The target is a DUF7674 domain-containing protein from an Alphaproteobacteria bacterium.

Target sequence: MIDREYFISTILSEFPEFLEFWQEHLRYWDGEVRTVGIDVSAFSSFVISEISNMSKEKRQCVFALVEKSLNYGTEDIKAAVATQFLENLLNAESAKKIKAEDFIDFLQPESRKYCEAWDNFTGIKNN

Starting binder: MFTEEEKKKLWKIYEKIKERFEKDVEKGEIDFETFSYVKDLVRILLKHKGSSSIEELVKEARKNLYIDPIEKIIEKLDKILELIKKELENL

Predicted structure:
């Protein structure tokens, strides 16, 4: 039910500041085919750059959309949110670009399950 | 199966990612977007045609990429991009 159009339009509605970032992303890909994963990557980069300055309410919105997308997304949206958002977030934490406390308490059940499975897969403790 | 138009589009995506990677190497750090795009392209290729060598290399990169020294990160991504190129040649 949640496809790429719904995912991106919801973000643009909730985060007006993402518009400039999104427009630059579109210019970079200038008429080329973009996969769902490429577009979800733009959002993950935005969140990684801004999460330490986001209010609790904004962070709750991010992770509620992510959880909703894991549960009710098209298959390509589910895969992209897992690999191009959640993994990117954990990678950024491992690289010390963000801190676990910036996001860990906002992970909802399916997002948390994926992140725990990722920690087991990598052998890196990100909790 | 990929159509000829889909293959052409995948090649354009690969070339754009490769160009981005080369710019990252020049500045001495890998942007998260570069690796994210690499992961996405691998995921697409694995769904249609799995290769044990690219699958194994991607598992290693996903495990440790951002805790390794930058030189090792570059080496791993370069190998992954070469394997992606070989997979695209075989479509």
């Amino acid at each position: 039910m949640i496809d790429r159009e719904y995912f991106i339009s919801t973000i643009l509605s909730e985060f007006p500041e993402f518009l400039e970032f999104w427009q630059e992303h579109l210019r970079y890909w200038d008429g080329e085919v973009r996969t769902v994963g490429i577009d979800v990557s733009a959002f993950s980069s935005f969140v990684i750059s801004e999460i330490s300055n986001m209010s609790k309410e904004k962070r709750q919105c991010v992770f509620a959309l992510v959880e909703k997308s894991l549960n009710y997304g098209t298959e390509d949206i589910k895969a992209a949110v897992a690999t191009q958002f959640l993994e990117n977030l954990l990678n950024a934490e491992s690289a010390k670009k963000i801190k676990a406390e910036d996001f860990i308490d906002f992970l909802q059940p399916e997002s948390r399950k994926y992140c725990e499975a990722w920690d087991n897969f990598t052998g890196i403790k990100n909790n | 199966m990929f159509t000829e138009e889909e293959k052409k589009k995948l090649w354009k995506i690969y070339e754009k990612i490769k160009e981005r990677f080369e710019k990252d190497v020049e500045k001495g750090e890998i942007d998260f977007e570069t690796f994210s795009y690499v992961k996405d392209l691998v995921r697409i290729l694995l769904k249609h045609k799995g290769s044990s060598s690219i699958e194994e290399l991607v598992k290693e990169a996903r495990k440790n990429l951002y805790i390794d020294p930058i030189e090792k990160i570059i080496e791993k991504l370069d190998k992954i991009l070469e394997l992606i190129k070989k997979e695209l040649e075989n479509l």

Every structure and change in binding described here was predicted by computer, and none was measured.

The first step was F32→S, in the binder's second helix. The variant's affinity was estimated to be close to that of the starting design, which remained the running best. The phenylalanine had lain against the target's I48, N91, A92, A95 and K97, whereas serine only grazed K97. Giving up so much contact at no apparent cost suggested that the ring brought little net benefit.

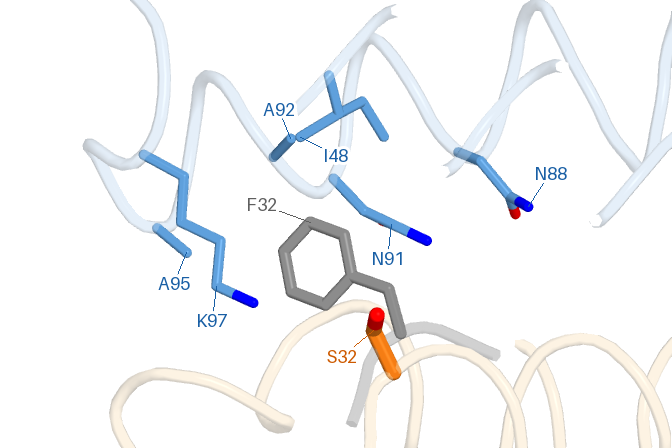
F32→S near the target's I48, N91, A92 and K97, with the old side chain gray, the new one orange and target residues blue. These views use one predicted model apiece and draw its polar contacts as dashes; only those that persist from model to model count as bonds in the text.

With I67→F, in the loop after the third helix, the binder was predicted to hold the target just as strongly. Both side chains rested against the target's S94 and I124. The larger ring found no new partners, and isoleucine stayed.

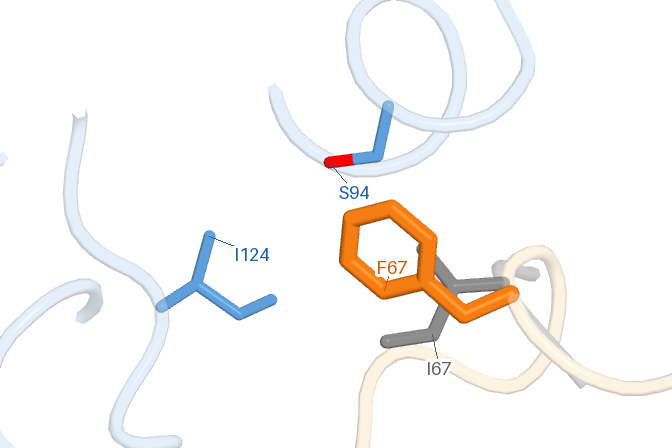
I67→F beside the target's S94 and I124.

The D40→Q variant showed reduced binding in the model and was set aside. From the second helix, aspartate had hydrogen-bonded to the target's T35 and sat against G37. Glutamine touched both, but its hydrogen bond went to the target's Q84 instead. Losing the T35 bond, the negative charge or both may have been responsible.

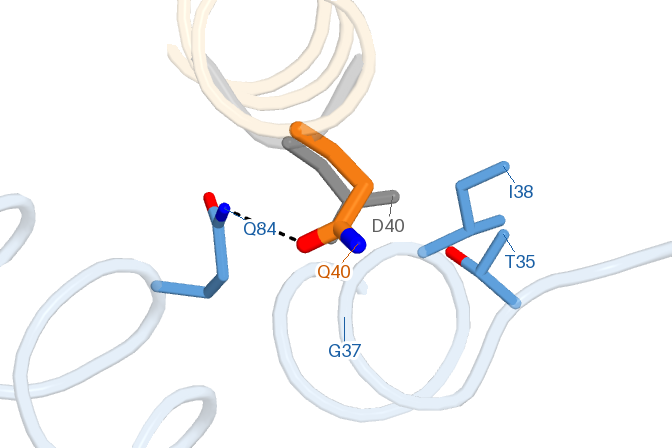
D40→Q with the target's T35, G37, I38 and Q84.

For R20→I, in the first helix, affinity was estimated to be near that of the running best. Isoleucine settled against the target's Y28, which arginine had only brushed, but the binder's I13 slipped away from the target's W29 and I38 toward V33. The gains and losses may have cancelled, and R20 was retained.

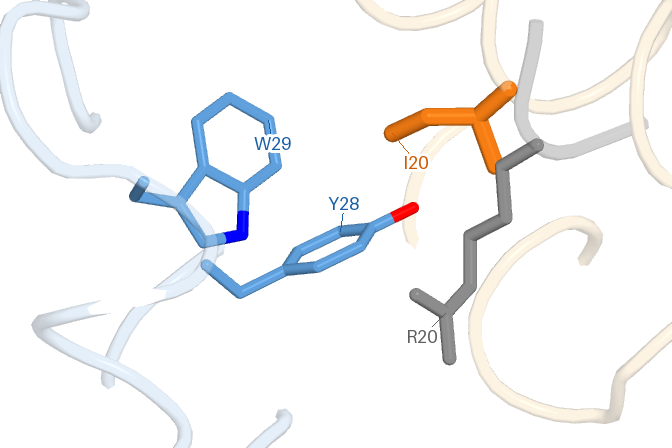
R20→I next to the target's Y28 and W29.

Substituting Y66→D in the loop after the third helix was expected to leave binding about as strong. Tyrosine had covered the target's N91 and A95, and aspartate met S94 and A95. Since a small charged residue did as well as an aromatic one, the ring seemed dispensable, though the substitution was not adopted.

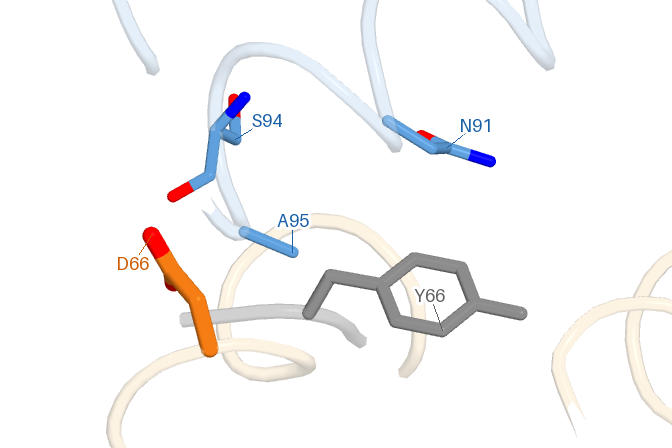
Y66→D alongside the target's N91, S94 and A95.

The D40→E variant showed improved predicted binding and became the running best. Glutamate preserved the hydrogen bond to the target's T35 and the contact with G37, and its longer chain also lay against T35. A few contacts faded elsewhere, including the bond from the binder's S36 to the target's S41. Glutamine had offered similar length without the benefit, so the likely advantage was reach combined with a carboxylate, a good hydrogen-bond acceptor.

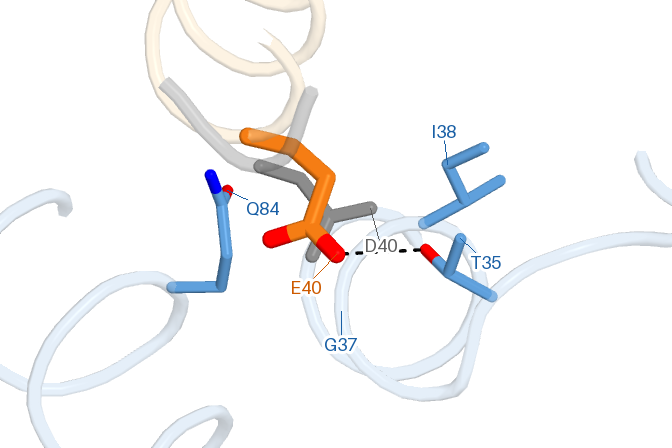
D40→E with the target's T35, G37, I38 and Q84.

Next came I44→V, further along the second helix, with an estimated affinity close to that of the running best. Either side chain only skimmed the target's T35, so removing one carbon probably had little to disturb. The design kept I44.

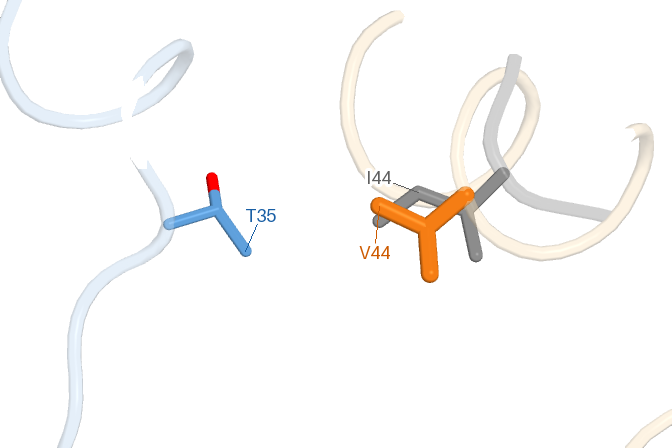
I44→V near the target's T35.

If edited by E55→D, in the third helix, the binder was expected to bind just as strongly. Neither acid made lasting contact with the target, which fitted a position outside the interface. The running best was unchanged.

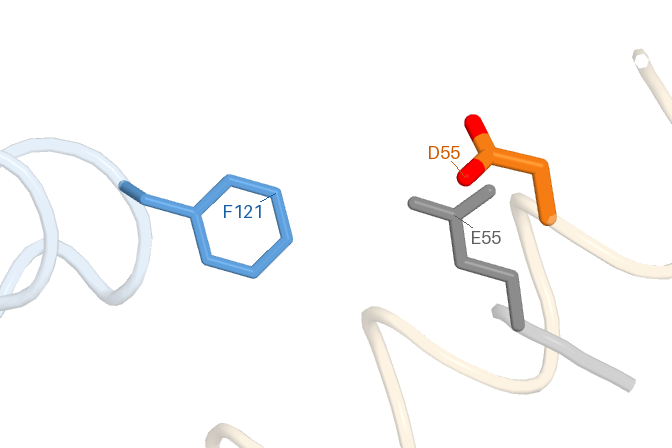
E55→D, shown with the target's F121.

The E40→K variant showed sharply reduced binding in the prediction and was discarded. Glutamate had been bonded to the target's T35 and nestled against G37. With lysine, the binder could not be placed reliably on the target, so its new contacts were unknown. Reversing the charge at a site that seemed to prefer an acid was a plausible cause.

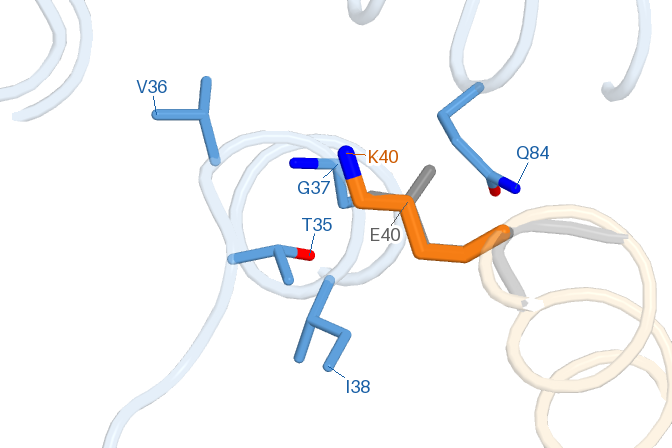
E40→K, laid onto the earlier design's pose, near the target's T35, G37 and Q84.

One step combined E33→Y and Y37→F in the second helix with R62→Y in the third. Affinity was estimated to be lower than that of the running best, and none was kept. Y33 traded a hydrogen bond to the target's S45 for one to H25, and touched F21 and A42. F37 stayed against the target's W29 and I38 and reached Y28, but lacked the hydroxyl that had bonded to W29. Y62 lost arginine's contact with the target's W118 and found no stable replacement. This step alone could not separate their effects.

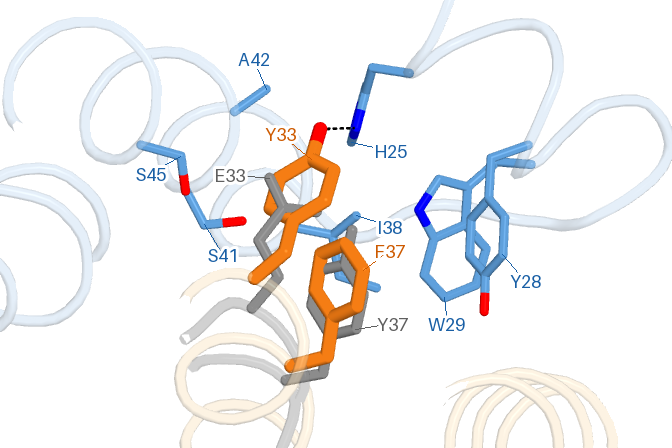
Y37→F and E33→Y among the target's H25, Y28, W29, I38, A42 and S45.

With S36→D, in the second helix, the binder was predicted to bind less strongly, so serine stayed. Position 36 had made a backbone hydrogen bond with the target's Q84, whereas aspartate bonded to S41 and N88. Meanwhile, the binder's E33 lost the target's S45, and its K16 lost a bond to the target's Y28. A larger, charged group may have been awkward to bury here, even with hydrogen-bond partners available.

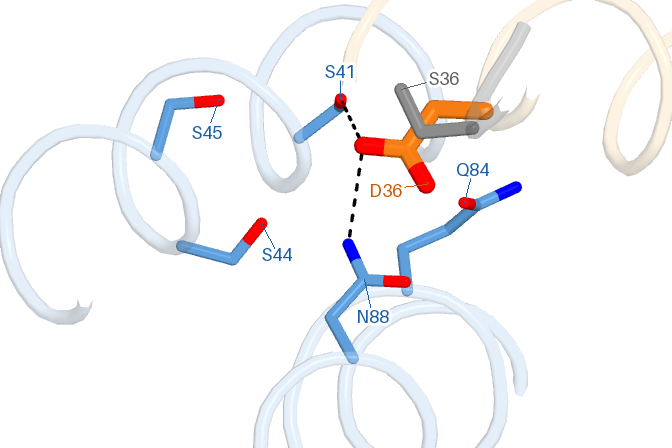
S36→D beside the target's S41, Q84 and N88.

The F32→I variant showed improved binding in the model and took over as the running best. Phenylalanine had been touching the target's I48 and N91, while isoleucine fitted against N88, N91 and A92. The binder's S36 also regained its hydrogen bond to the target's S41. As serine had only matched phenylalanine, the site seemed to reward a compact hydrophobic shape, large enough to make contact but perhaps easier to accommodate than a ring.

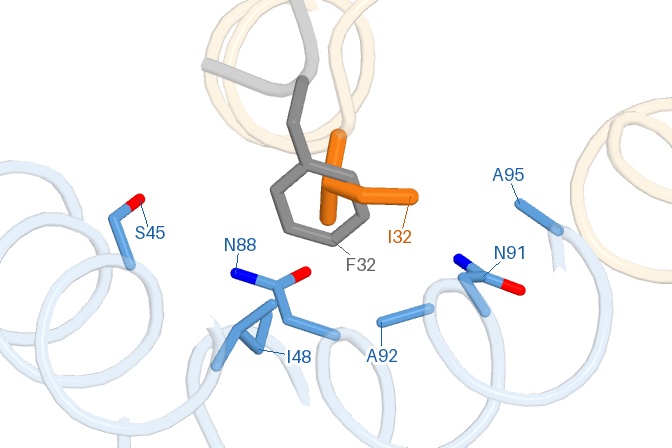
F32→I with the target's I48, N88, N91 and A92.

R20→Y, E29→Y and K63→E were then tried together. The variant's estimated affinity fell below that of the running best, and it was dropped. Y20 leaned on the target's Y28 as arginine had. In the loop before the second helix, Y29 gave up glutamate's salt bridge to the target's K97. In the third helix, K63 had lightly touched the target's F121, T122 and I124, and E63 grazed only T122. The lost salt bridge was a reasonable suspect, but no substitution was tested alone.

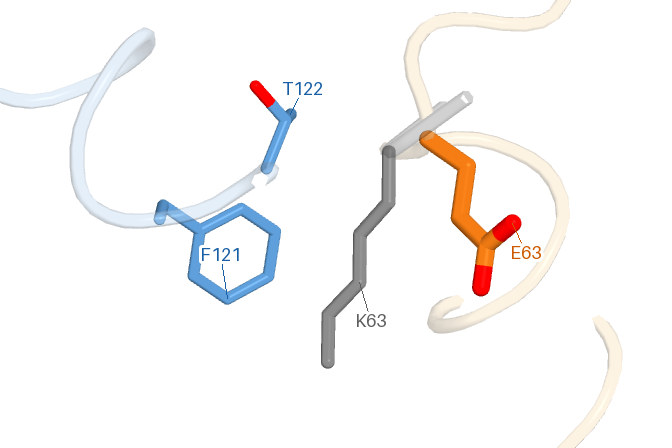
K63→E near the target's F121 and T122.

If edited by R62→A, the binder was expected to bind far less strongly, so arginine remained. It had formed a salt bridge with the target's E87, while alanine made only glancing contact with N91 and I124. The bridge from the binder's E29 to the target's K97 also disappeared. The size of the drop suggested that R62 was an anchor, its long, positive side chain well suited to reaching E87.

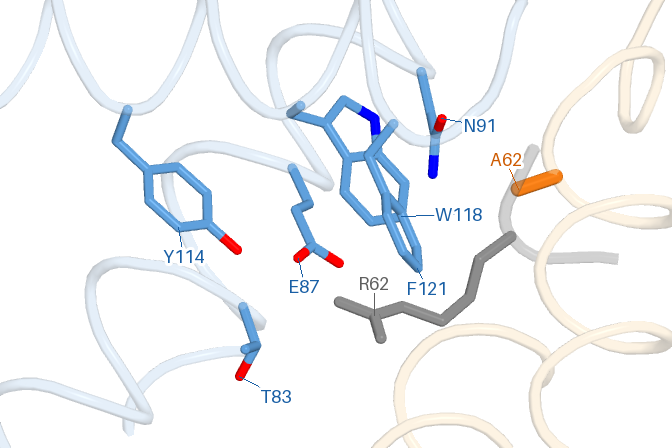
R62→A among the target's E87, N91, W118 and F121.

The E29→D variant showed essentially unchanged predicted binding. The shorter acid still formed the salt bridge with the target's K97, perhaps because a loop and a flexible lysine could absorb the difference in length. E29 was left in place.

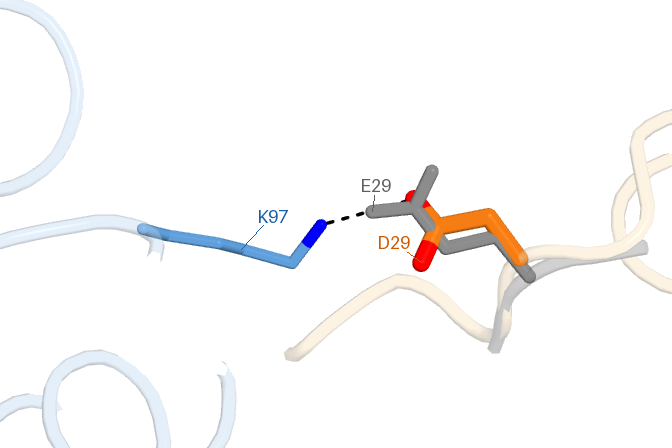
E29→D opposite the target's K97.

For R43→F, in the second helix, affinity was estimated to be lower than that of the running best, and arginine was kept. It had no persistent partner on the target, whereas phenylalanine reached T83. Elsewhere, the binder's R20 lost the target's Y28 and its E40 gained a bond to the target's Q84. These mixed changes did not explain the decline.

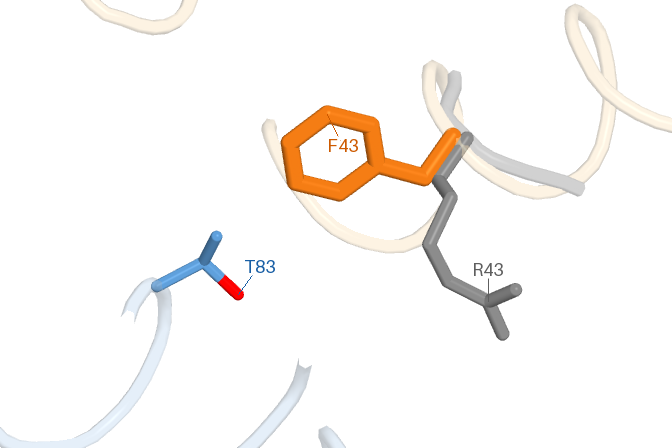
R43→F beside the target's T83.

With K9→L, I13→L and K16→I together in the first helix, the binder was predicted to bind more strongly, and all three entered the running best. K9 had rested on the target's V33, and L9 lightly touched W29, V33, T35 and I38. L13 only brushed the target's W29 and I38, a looser fit than isoleucine's. I16 stayed against the target's Y28 and W29, without lysine's hydrogen bond to the Y28 backbone.

The contacts thus offered no clear reason for the gain. Replacing two charged lysines beside a largely hydrophobic patch may have made it easier to bury, but the credit belonged to the set as a whole.

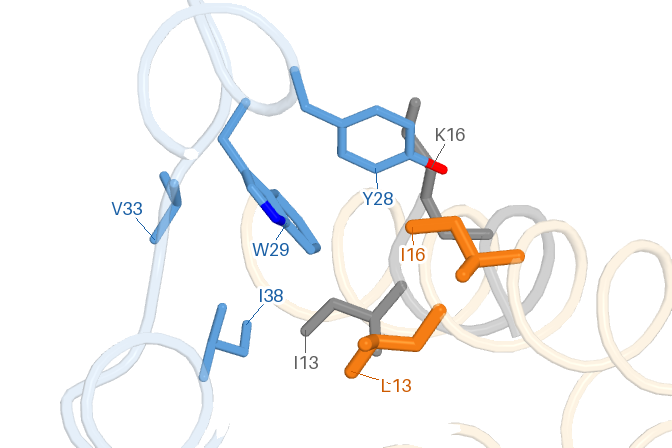
K16→I and I13→L with the target's Y28, W29, V33 and I38.

The R62→Y variant, this time on its own, showed reduced binding in the model and was not carried forward. Tyrosine maintained arginine's contact with the target's W118 and added a hydrogen bond to N91, but could not form the E87 salt bridge. Those contacts may have softened the loss compared with alanine, yet both results pointed to the value of the positive charge. This substitution could also have contributed to the decline when it accompanied E33→Y and Y37→F.

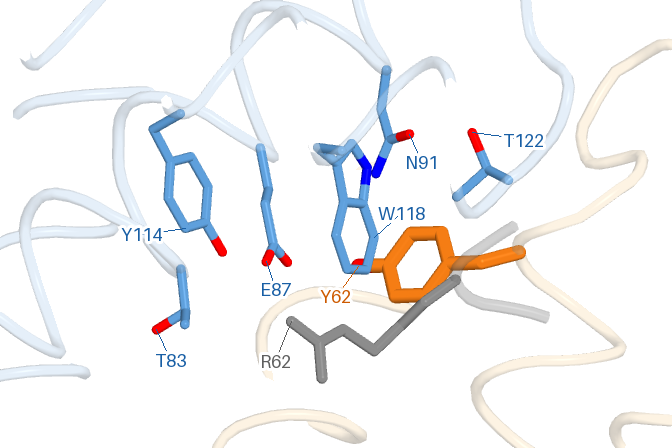
R62→Y among the target's E87, N91 and W118.

For K39→L, in the second helix, affinity was estimated to be far below that of the running best, so lysine stayed. It had made a salt bridge with the target's E87 and hydrogen bonds to N88 and the backbone of T83. Leucine had no sustained contact with the target. The acid and nearby oxygen atoms apparently needed lysine's charged amino group, which a hydrocarbon side chain could not replace.

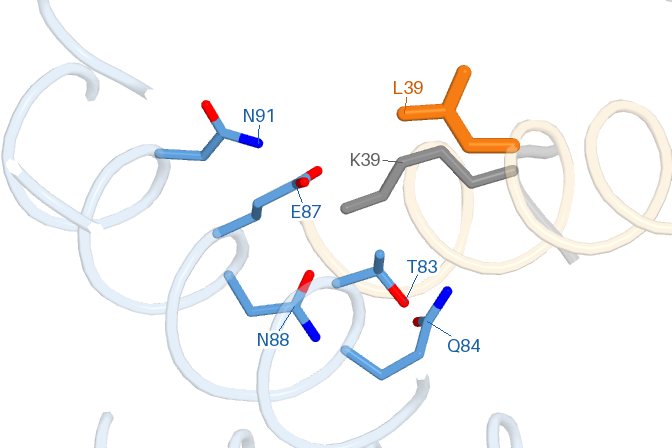
K39→L with the target's T83, E87 and N88.

The best design overall carried D40→E, F32→I and the combined K9→L, I13→L and K16→I. It was predicted to bind far more strongly than the starting design, with a confidently modelled interface.

Final binder: MFTEEEKKLLWKLYEIIKERFEKDVEKGEIDIETFSYVKELVRILLKHKGSSSIEELVKEARKNLYIDPIEKIIEKLDKILELIKKELENL

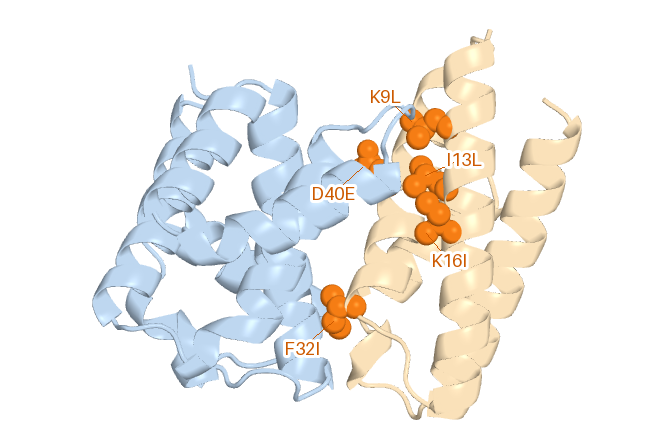
The whole final complex, with the target pale blue, the binder pale orange and side chains that differ from the start as orange spheres.

Above all, the predictions favored positive side chains facing the target's E87: the binder's K39, which also bonded to the target's T83 and N88, and R62, which also lay against the target's W118. They favored glutamate at binder position 40 beside the target's T35 and G37, isoleucine at 32 against the target's N88, N91 and A92, and a small serine at 36 near the target's S41 and Q84. The hydrophobic set of L9, L13 and I16 suited the region around the target's Y28 and W29, where the binder's Y37 also sat. An acid of either length at binder position 29 paired with the target's K97, while positions 20, 44, 55, 66 and 67 tolerated the single substitutions tried.

The changes to avoid, by these predictions, were removing the positive charge at 39 or 62, neutralizing or reversing the charge at 40, and placing aspartate at 36 or phenylalanine at 43. None of the added aromatic rings came with a predicted improvement, even when it made new contacts.